The target is a phage protein from Slashvirus.

Target sequence (residues cited without a prefix): MRMINMKTIIDTIKEETKTFIAVNGHKPDTVALGAIQRQAIKEYLKTCTFTSDKMLESNVICGLKIVEAITPDQVSVYKELW

Starting antibody Fv (heavy chain H: and light chain L:, each numbered sequentially): VH: QVQLVQSGAEVKKPGSSVKVSCKASGGTLDLSAVSWVRQAPGQGLEWMGWILFFFRITNYAQKFQGRVIITADESSNTAYMELNSLKSEDTAVYYCAKQELDDNYDPDYNRFKGKEIWGQGTMVTVSS VL: DIVLTQTPLSLPVSLGDQASISCRSSQSLSDGRGGSILHWYLQKPGQSPKLLIYKFSNRASGVPDRFSGSGSGTDFTLKISRVEAEDLGVYFCSQLSSSGTITFGAGTKLELK

Predicted complex (target, then binder):
């Protein structure tokens, strides 16, 4: 099974953010992440030295609110509040 | 290499607030914890809190709960620590420290890899 | 909170001596799985602290092999096999608890006789 690392997820979000700003002229506030990315984030937080069992969920990455995407490997940024 | 550059020294009156910045240069804070630690003159180290930078998950020392706010500005690669309701006992050097978190492609490291960078410190003096 | 008690508070040495610094915790640091983690720091005069030993016994990058950390439960030791002038300063132990809290010992000043 191929693992996706956090660096790859973050770089993809950064690239999508750059494209979004170029097209729309303003910043996104939300990222839709597929199950692959969301599972990788959860596993990362489970193994993080600093987190306790009460800190295993995050609704934010790269300053963007996380929402669930249906496509398993989706990384899409957008703005919910204009 | 990565450096942490903190904002300059501040002189504050009791009851006011201070906000210290900690900017990474030559690298990012992406997958990092940023801790804030202070040291009163001639004293030891006292942890105030940390933030997981890109996740904005915070944890504060109980002594500072309600007085300290640690935040992240991802676009400027900067963490902030704000301490409210200042007292003379808050006179100290305030340090930020960056710890890189585990890379999930590194099977020999589950969490902390032993990399840690400290800022130069920010002197905050609280006096009438 | 976990309290870390360092002894001695001051440790006078001659260059070339072996030095041993103790850190005792108020709670066992091995009680929980993925639990409390102990680090050692060196702070030289006028400088920020620098990580020396992480996770009980692992040397940080660039730390000479004359430094070693050991111990378990509540009793931990930092040893310097042969003290050099660059080793002088204040040594702190610290712990990161399973609840994500950090505490430091009061420090041990390593200084020349």
């Amino acid at each position: 099974m191929r693992m996706i690392n956090m660096k790859t997820i973050i770089d993809t979000i950064k690239e999508e953010t750059k494209t979004f700003i170029a097209v729309n002229g303003h910043k996104p506030d939300t990222v839709a992440l597929g199950a692959i990315q969301r599972q990788a984030i959860k596993e990362y937080l489970k193994t993080c030295t600093f987190t306790s069992d009460k800190m295993l969920e995050s609704n934010v990455i790269c300053g963007l609110k996380i929402v669930e995407a249906i496509t398993p490997d989706q990384v899409s940024v957008y703005k919910e509040l204009w | 290499q990565v450096q942490l550059v903190q904002s300059g020294a501040e002189v504050k009156k009791p009851g006011s607030s201070v906000k210290v910045s900690c900017k990474a240069s030559g690298g990012t804070l992406d997958l990092s914890a940023v801790s804030w630690v202070r040291q009163a003159p001639g004293q030891g180290l006292e942890w105030m809190g940390w933030i997981l930078f890109f996740f904005r998950i915070t944890n504060y020392a109980q002594k500072f709960q309600g007085r300290v706010i640690i935040t992240a500005d991802e676009s400027s690669n900067t963490a902030y620590m704000e301490l409210n309701s200042l007292k003379s006992e808050d006179t100290a050097v305030y340090y930020c420290a960056k710890q890189e978190l585990d890379d999930n492609y590194d099977p020999d490291y589950n969490r902390f890899k032993g990399k840690e960078i400290w800022g130069q410190g920010t002197m905050v003096t609280v006096s009438s | 909170d976990i309290v870390l008690t360092q002894t001695p508070l001051s440790l006078p040495v001659s260059l070339g001596d072996q030095a041993s610094i103790s850190c005792r915790s108020s709670q066992s640091l091995s009680d929980g799985r993925g639990g409390s983690i102990l680090h050692w720091y060196l702070q030289k005069p006028g400088q920020s602290p620098k990580l020396l030993i992480y996770k009980f016994s692992n040397r940080a990058s660039g730390v000479p092999d004359r430094f070693s950390g050991s111990g378990s439960g509540t009793d931990f030791t930092l040893k310097i096999s042969r003290v050099e002038a660059e080793d002088l300063g204040v040594y702190f132990c610290s712990q990161l608890s399973s609840s994500g809290t950090i505490t430091f010992g009061a420090g041990t000043k390593l200084e020349l006789k």

All structures and binding changes here are computational predictions, unconfirmed by measurement.

Problem: Predict which way L:G34Y shifts affinity relative to the starting design, our first reference.

Solution: Neither way; affinity is likely about unchanged. In CDR-L1, L:Gly34 has no stable contact, while tyrosine reaches Ser52. Meeting this small polar loop residue apparently adds little, and the reference stays.

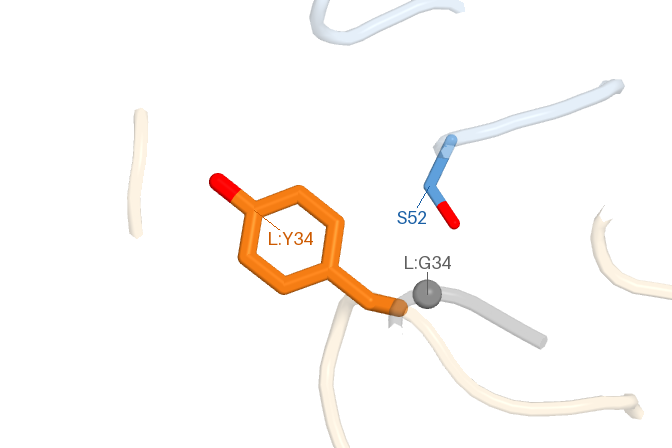
L:G34Y beside Ser52, with the old side chain gray, the new one orange and target residues blue. These views use one predicted model apiece and draw its polar contacts as dashes; only those that persist from model to model count as bonds in the text.

Problem: If H:W50Y and H:Q99Y were adopted, would they be worth keeping?

Solution: No, predicted binding declines. In CDR-H2, H:Trp50 lies against Phe50 and Met55; tyrosine hydrogen-bonds to the backbone of Phe50 and Thr51 but gives up Met55. CDR-H3 position 99 meets Phe50 either way. H:Asp30 also approaches the like-charged Asp11, so the new bonds may not cover the costs.

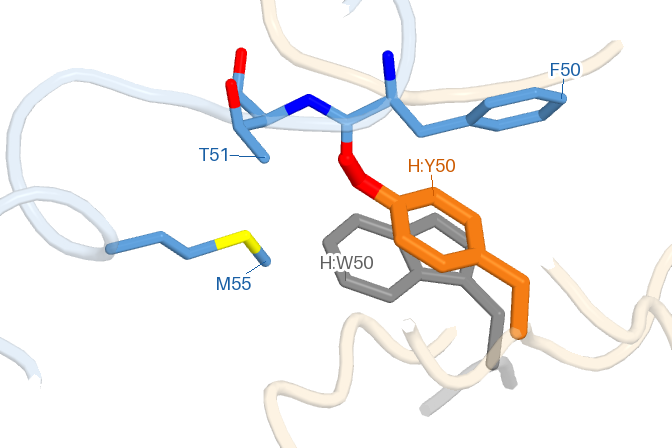
H:W50Y with Phe50, Thr51 and Met55.

Problem: Does the mutant with H:S35R and L:I37L lose affinity?

Solution: Yes, the predicted loss is large. H:Ser35 in CDR-H1 only grazes Phe50, whereas arginine presses against it. L:Leu37 in CDR-L1 gains faint contact with Thr49 and Thr51, but H:Phe55 loses its backbone hydrogen bond to Ser58. A long, charged side chain may crowd this spot, though neither mutation is tested alone.

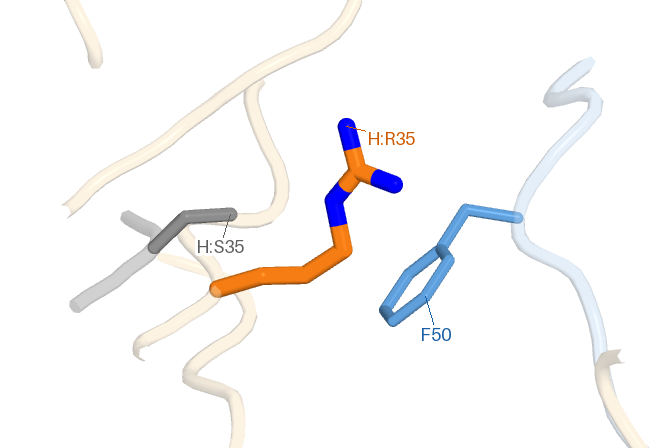
H:S35R with Phe50.

Problem: Would the H:L31E mutant outcompete the reference?

Solution: No, it is predicted to lose. H:Leu31 in CDR-H1 nestles against the helical residues Met6, Ile10 and Tyr44, and glutamate retains only Ile10. A carboxylate probably suits this hydrophobic patch poorly.

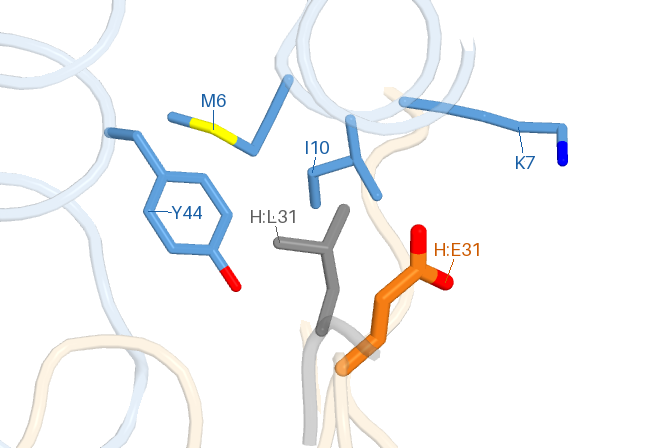
H:L31E with Met6, Lys7, Ile10 and Tyr44.

Problem: Is H:L31W with H:N104V harmful or helpful to the complex?

Solution: Very harmful, by prediction. Tryptophan keeps leucine's partners and adds Lys7, while CDR-H3 position 104 trades a faint contact with Asn5 for one with Thr47. The H:Phe55 bond to Ser58 and the framework contact between H:Glu74 and Gly63 disappear. The bulky ring may displace its neighbors, although valine could share the blame.

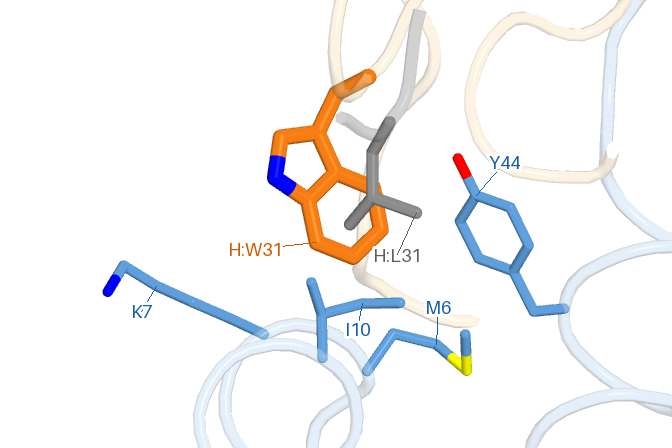
H:L31W with Met6, Lys7, Ile10 and Tyr44.

Problem: Do H:F55V, H:Q99R and L:G34Y together reduce affinity?

Solution: No, they raise predicted affinity, and this mutant becomes the reference. In CDR-H2, valine keeps Ser58 and the backbone hydrogen bond but surrenders phenylalanine's contacts with Met6, Tyr44, Leu45 and Ile61. Neighboring H:Phe54 leaves Lys14 for Met6 and Tyr44, perhaps using the vacated room. H:Arg99 lacks glutamine's contact with Phe50, and L:Tyr34 skims Lys46 and Thr51. Since L:G34Y alone changes little, the heavy-chain pair probably matters more.

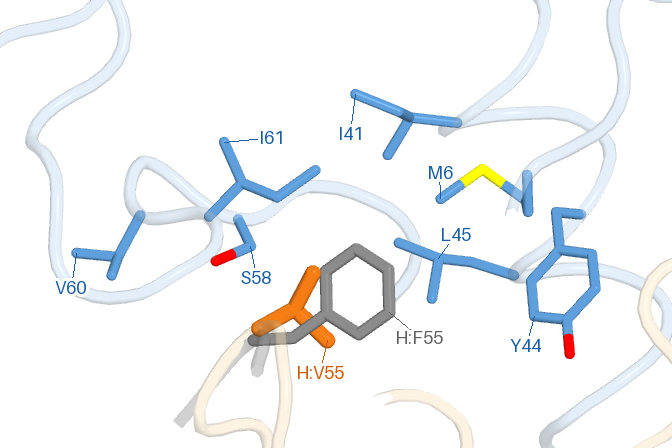
H:F55V with Met6, Tyr44, Leu45, Ser58 and Ile61.

Problem: Predict which way H:D103F and L:Y34N shift affinity.

Solution: Downward; affinity likely drops sharply. H:Asp103 in CDR-H3 hydrogen-bonds to Asn5 and sits against Lys7. Phenylalanine meets Met6, Lys7 and Tyr44 but offers neither that bond nor a charge complementary to lysine. L:Asn34 loses tyrosine's light contacts, and H:Arg111 leaves Tyr44 and Cys48. These combined losses may explain the drop.

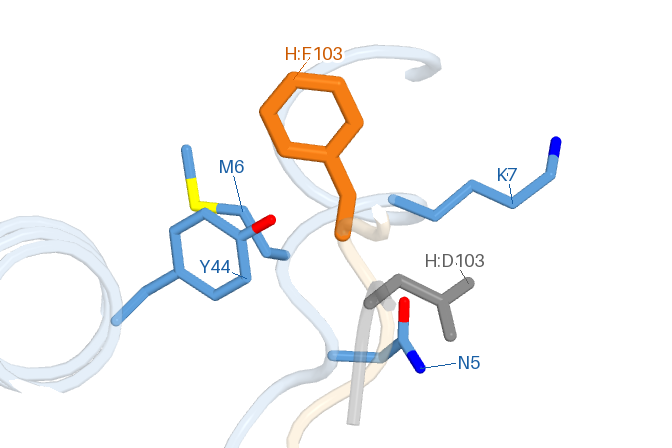
H:D103F with Asn5, Met6, Lys7 and Tyr44.

Problem: If L:L96D were adopted, would it be worth keeping?

Solution: Yes, predicted binding improves, making this the new reference. L:Leu96 in CDR-L3 rests against Phe50, whereas aspartate only brushes it. That reduced contact does not explain the gain.

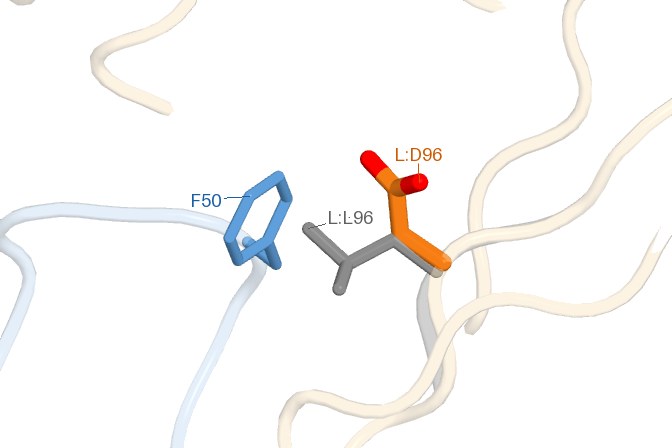
L:L96D with Phe50.

Problem: Does the mutant with H:L31I, L:Y34F and L:G35D lose affinity?

Solution: No, predicted affinity is roughly preserved, and the reference stays. Isoleucine keeps Met6, Lys7 and Ile10 but misses Tyr44, suggesting that a similar aliphatic residue is tolerated. In CDR-L1, phenylalanine drops the contact that L:Tyr34 now makes with Asp53, and position 35 has no stable partner before or after.

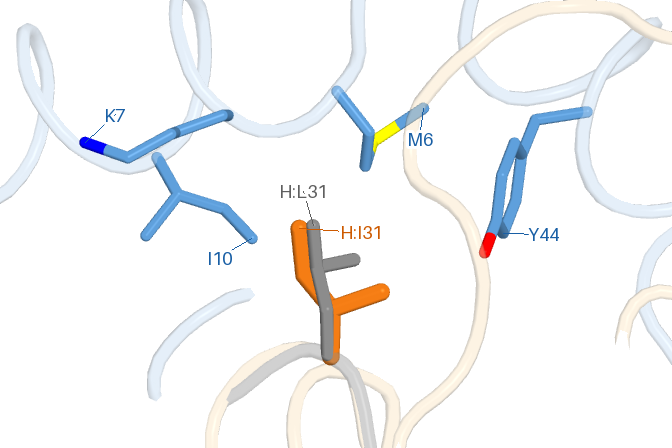
H:L31I with Met6, Lys7, Ile10 and Tyr44.

Problem: Would the mutant with H:L52Y, H:R111Y and L:I102Y outcompete the reference?

Solution: No, it is expected to lose. H:Tyr52 in CDR-H2 keeps leucine's contact with Cys48 and adds a hydrogen bond to its backbone. However, H:Arg111 in CDR-H3 lies along Tyr44, Thr47 and Cys48 and hydrogen-bonds to Thr47, and tyrosine does none of this. L:Tyr102 in CDR-L3 likewise loses isoleucine's contact with Phe50. The losses plausibly outweigh the new bond.

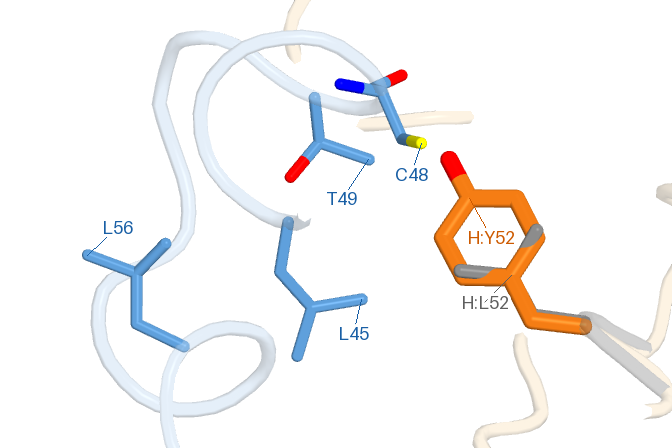
H:L52Y with Leu45, Cys48, Thr49 and Leu56.

Problem: Is the combination of H:S35T, H:L101K and L:I102P harmful or helpful?

Solution: Strongly harmful, the prediction says. H:Thr35 loses serine's slight contact with Phe50, which L:Pro102 still meets. In CDR-H3, lysine only skims Tyr44 and Cys48, as leucine does, but adjacent H:Asp102 loses its backbone hydrogen bond to Tyr44. Disturbing this loop may contribute, though no single mutation can be blamed.

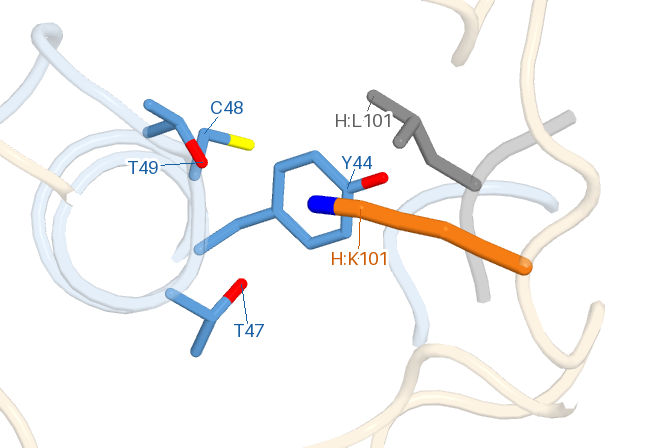
H:L101K with Tyr44, Thr47, Cys48 and Thr49.

Problem: Do H:L52I, H:L101W and H:Y109F together reduce affinity?

Solution: Yes, they reduce predicted affinity. H:Ile52 meets Leu45 instead of Cys48, and CDR-H3 position 109 still just grazes Thr47. H:Trp101 makes fuller contact than leucine, reaching Cys48 and Phe50. Yet the H:Asp102 bond to Tyr44 and the H:Glu74 contact with Gly63 vanish, so the added bulk may come at a price.

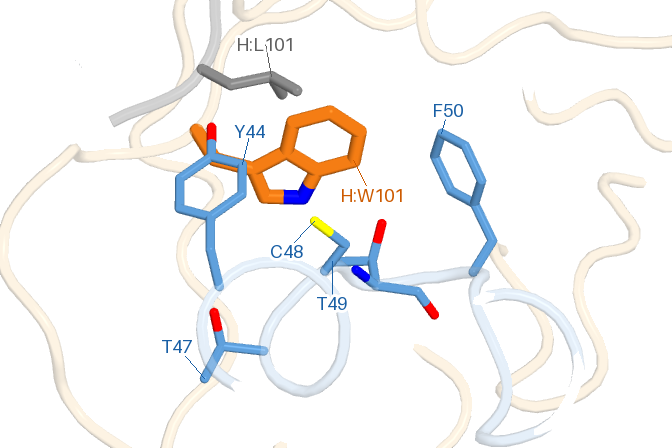
H:L101W with Tyr44, Thr47, Cys48, Thr49 and Phe50.

Problem: Predict which way H:R99D shifts affinity.

Solution: Downward; affinity likely falls. In the current reference, H:Arg99 lies against Phe50, while aspartate has no stable contact. H:Ala33, H:Leu52 and H:Ile57 also lose their contacts with Phe50, Cys48 and Leu56, respectively. Arginine's reach and positive charge probably suit the aromatic ring better than a short acid does.

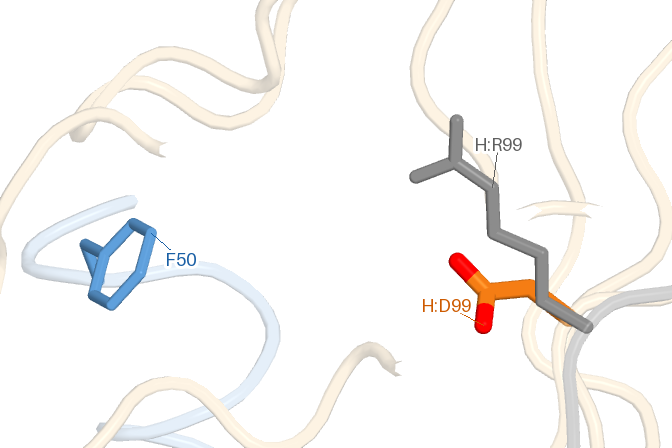
H:R99D with Phe50.

Problem: If H:R56L, H:L101M and L:S98T were adopted, would they be worth keeping?

Solution: No, modelled binding declines. In CDR-H2, leucine has less contact with Val60 than arginine does. In CDR-L3, threonine loses serine's backbone hydrogen bond with Asp53. H:Met101 settles against Cys48 and makes a backbone hydrogen bond to Tyr44, but H:Asp102 loses its own. New bonds from H:Asp103 to the Met6 and Lys7 backbone apparently do not compensate.

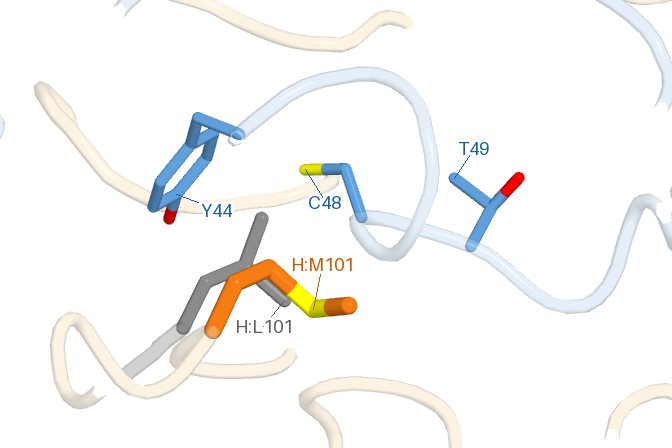
H:L101M with Tyr44, Cys48 and Thr49.

Problem: Does the mutant with H:F54W and L:S97T lose affinity?

Solution: No, it gains predicted affinity and becomes the reference. H:Trp54 keeps phenylalanine's contacts with Met6, Ile10, Tyr44 and Ile61 and the backbone hydrogen bond with Cys62; its larger ring may fill this hydrophobic site better. In CDR-L3, serine only brushes Phe50, whereas L:Thr97 makes a backbone hydrogen bond to Thr51. Either mutation, or both, could be responsible.

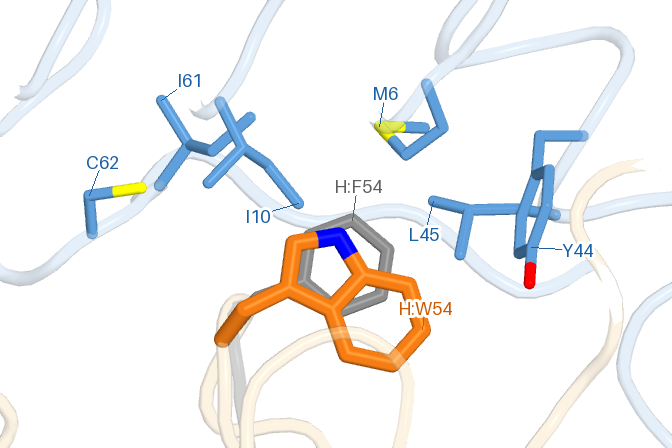
H:F54W with Met6, Ile10, Tyr44, Leu45, Ile61 and Cys62.

Problem: Would the mutant with H:L101G and L:I37R outcompete the reference?

Solution: No, it is predicted to lose by a wide margin. In the reference, L:Ile37 sits against Phe50 and Thr51, and H:Leu101 lightly touches Tyr44, Cys48 and Phe50. The mutant cannot be placed reliably, so its contacts are unknown. Glycine might loosen CDR-H3, or arginine might crowd Phe50.

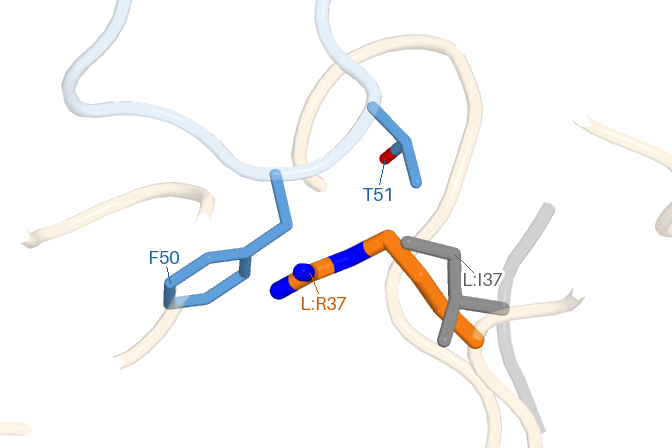
L:I37R overlaid on the reference's pose, with Phe50 and Thr51.

The best design carries H:F54W, H:F55V, H:Q99R, L:G34Y, L:L96D and L:S97T. It has a confidently modelled interface and is predicted to bind far better than the starting design.

Final sequence: VH: QVQLVQSGAEVKKPGSSVKVSCKASGGTLDLSAVSWVRQAPGQGLEWMGWILFWVRITNYAQKFQGRVIITADESSNTAYMELNSLKSEDTAVYYCAKRELDDNYDPDYNRFKGKEIWGQGTMVTVSS VL: DIVLTQTPLSLPVSLGDQASISCRSSQSLSDGRYGSILHWYLQKPGQSPKLLIYKFSNRASGVPDRFSGSGSGTDFTLKISRVEAEDLGVYFCSQDTSSGTITFGAGTKLELK

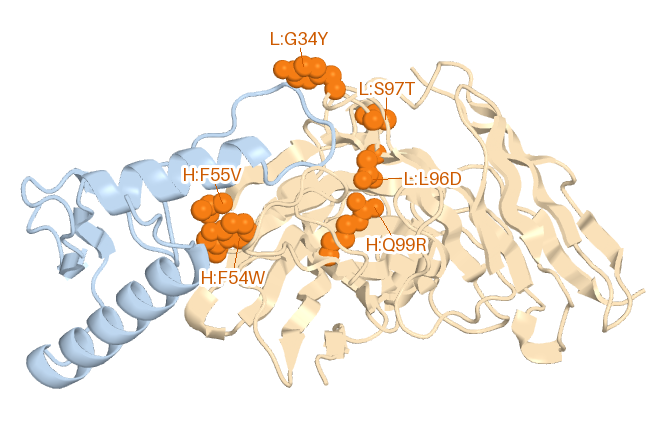
The final complex, with the target pale blue, the binder pale orange and side chains that differ from the start as orange spheres.

Against the hydrophobic patch of Met6, Ile10 and Tyr44, the predictions favor a medium aliphatic residue at H:31 and a large aromatic at H:54, with a small valine beside it at H:55. Around Phe50 they favor arginine over aspartate at H:99 and aspartate over leucine at L:96, with L:Ile37 retained. The best design also keeps polar anchors: H:Asp30 pairs with Lys14, H:Asp103 lies by Asn5 and Lys7, and H:Arg111 bonds to Thr47. Hydrogen bonds involving backbone atoms link it to Tyr44, Thr51, Ser58, Cys62 and Gly63.

The predictions argue against an acid at H:31 or H:99. Less certainly, because these come from combined mutations, they discourage bulk at H:31 or H:35 and replacing H:Leu101, H:Asp103 or H:Arg111. Above all, they disfavor adding a local contact at the cost of established ones elsewhere.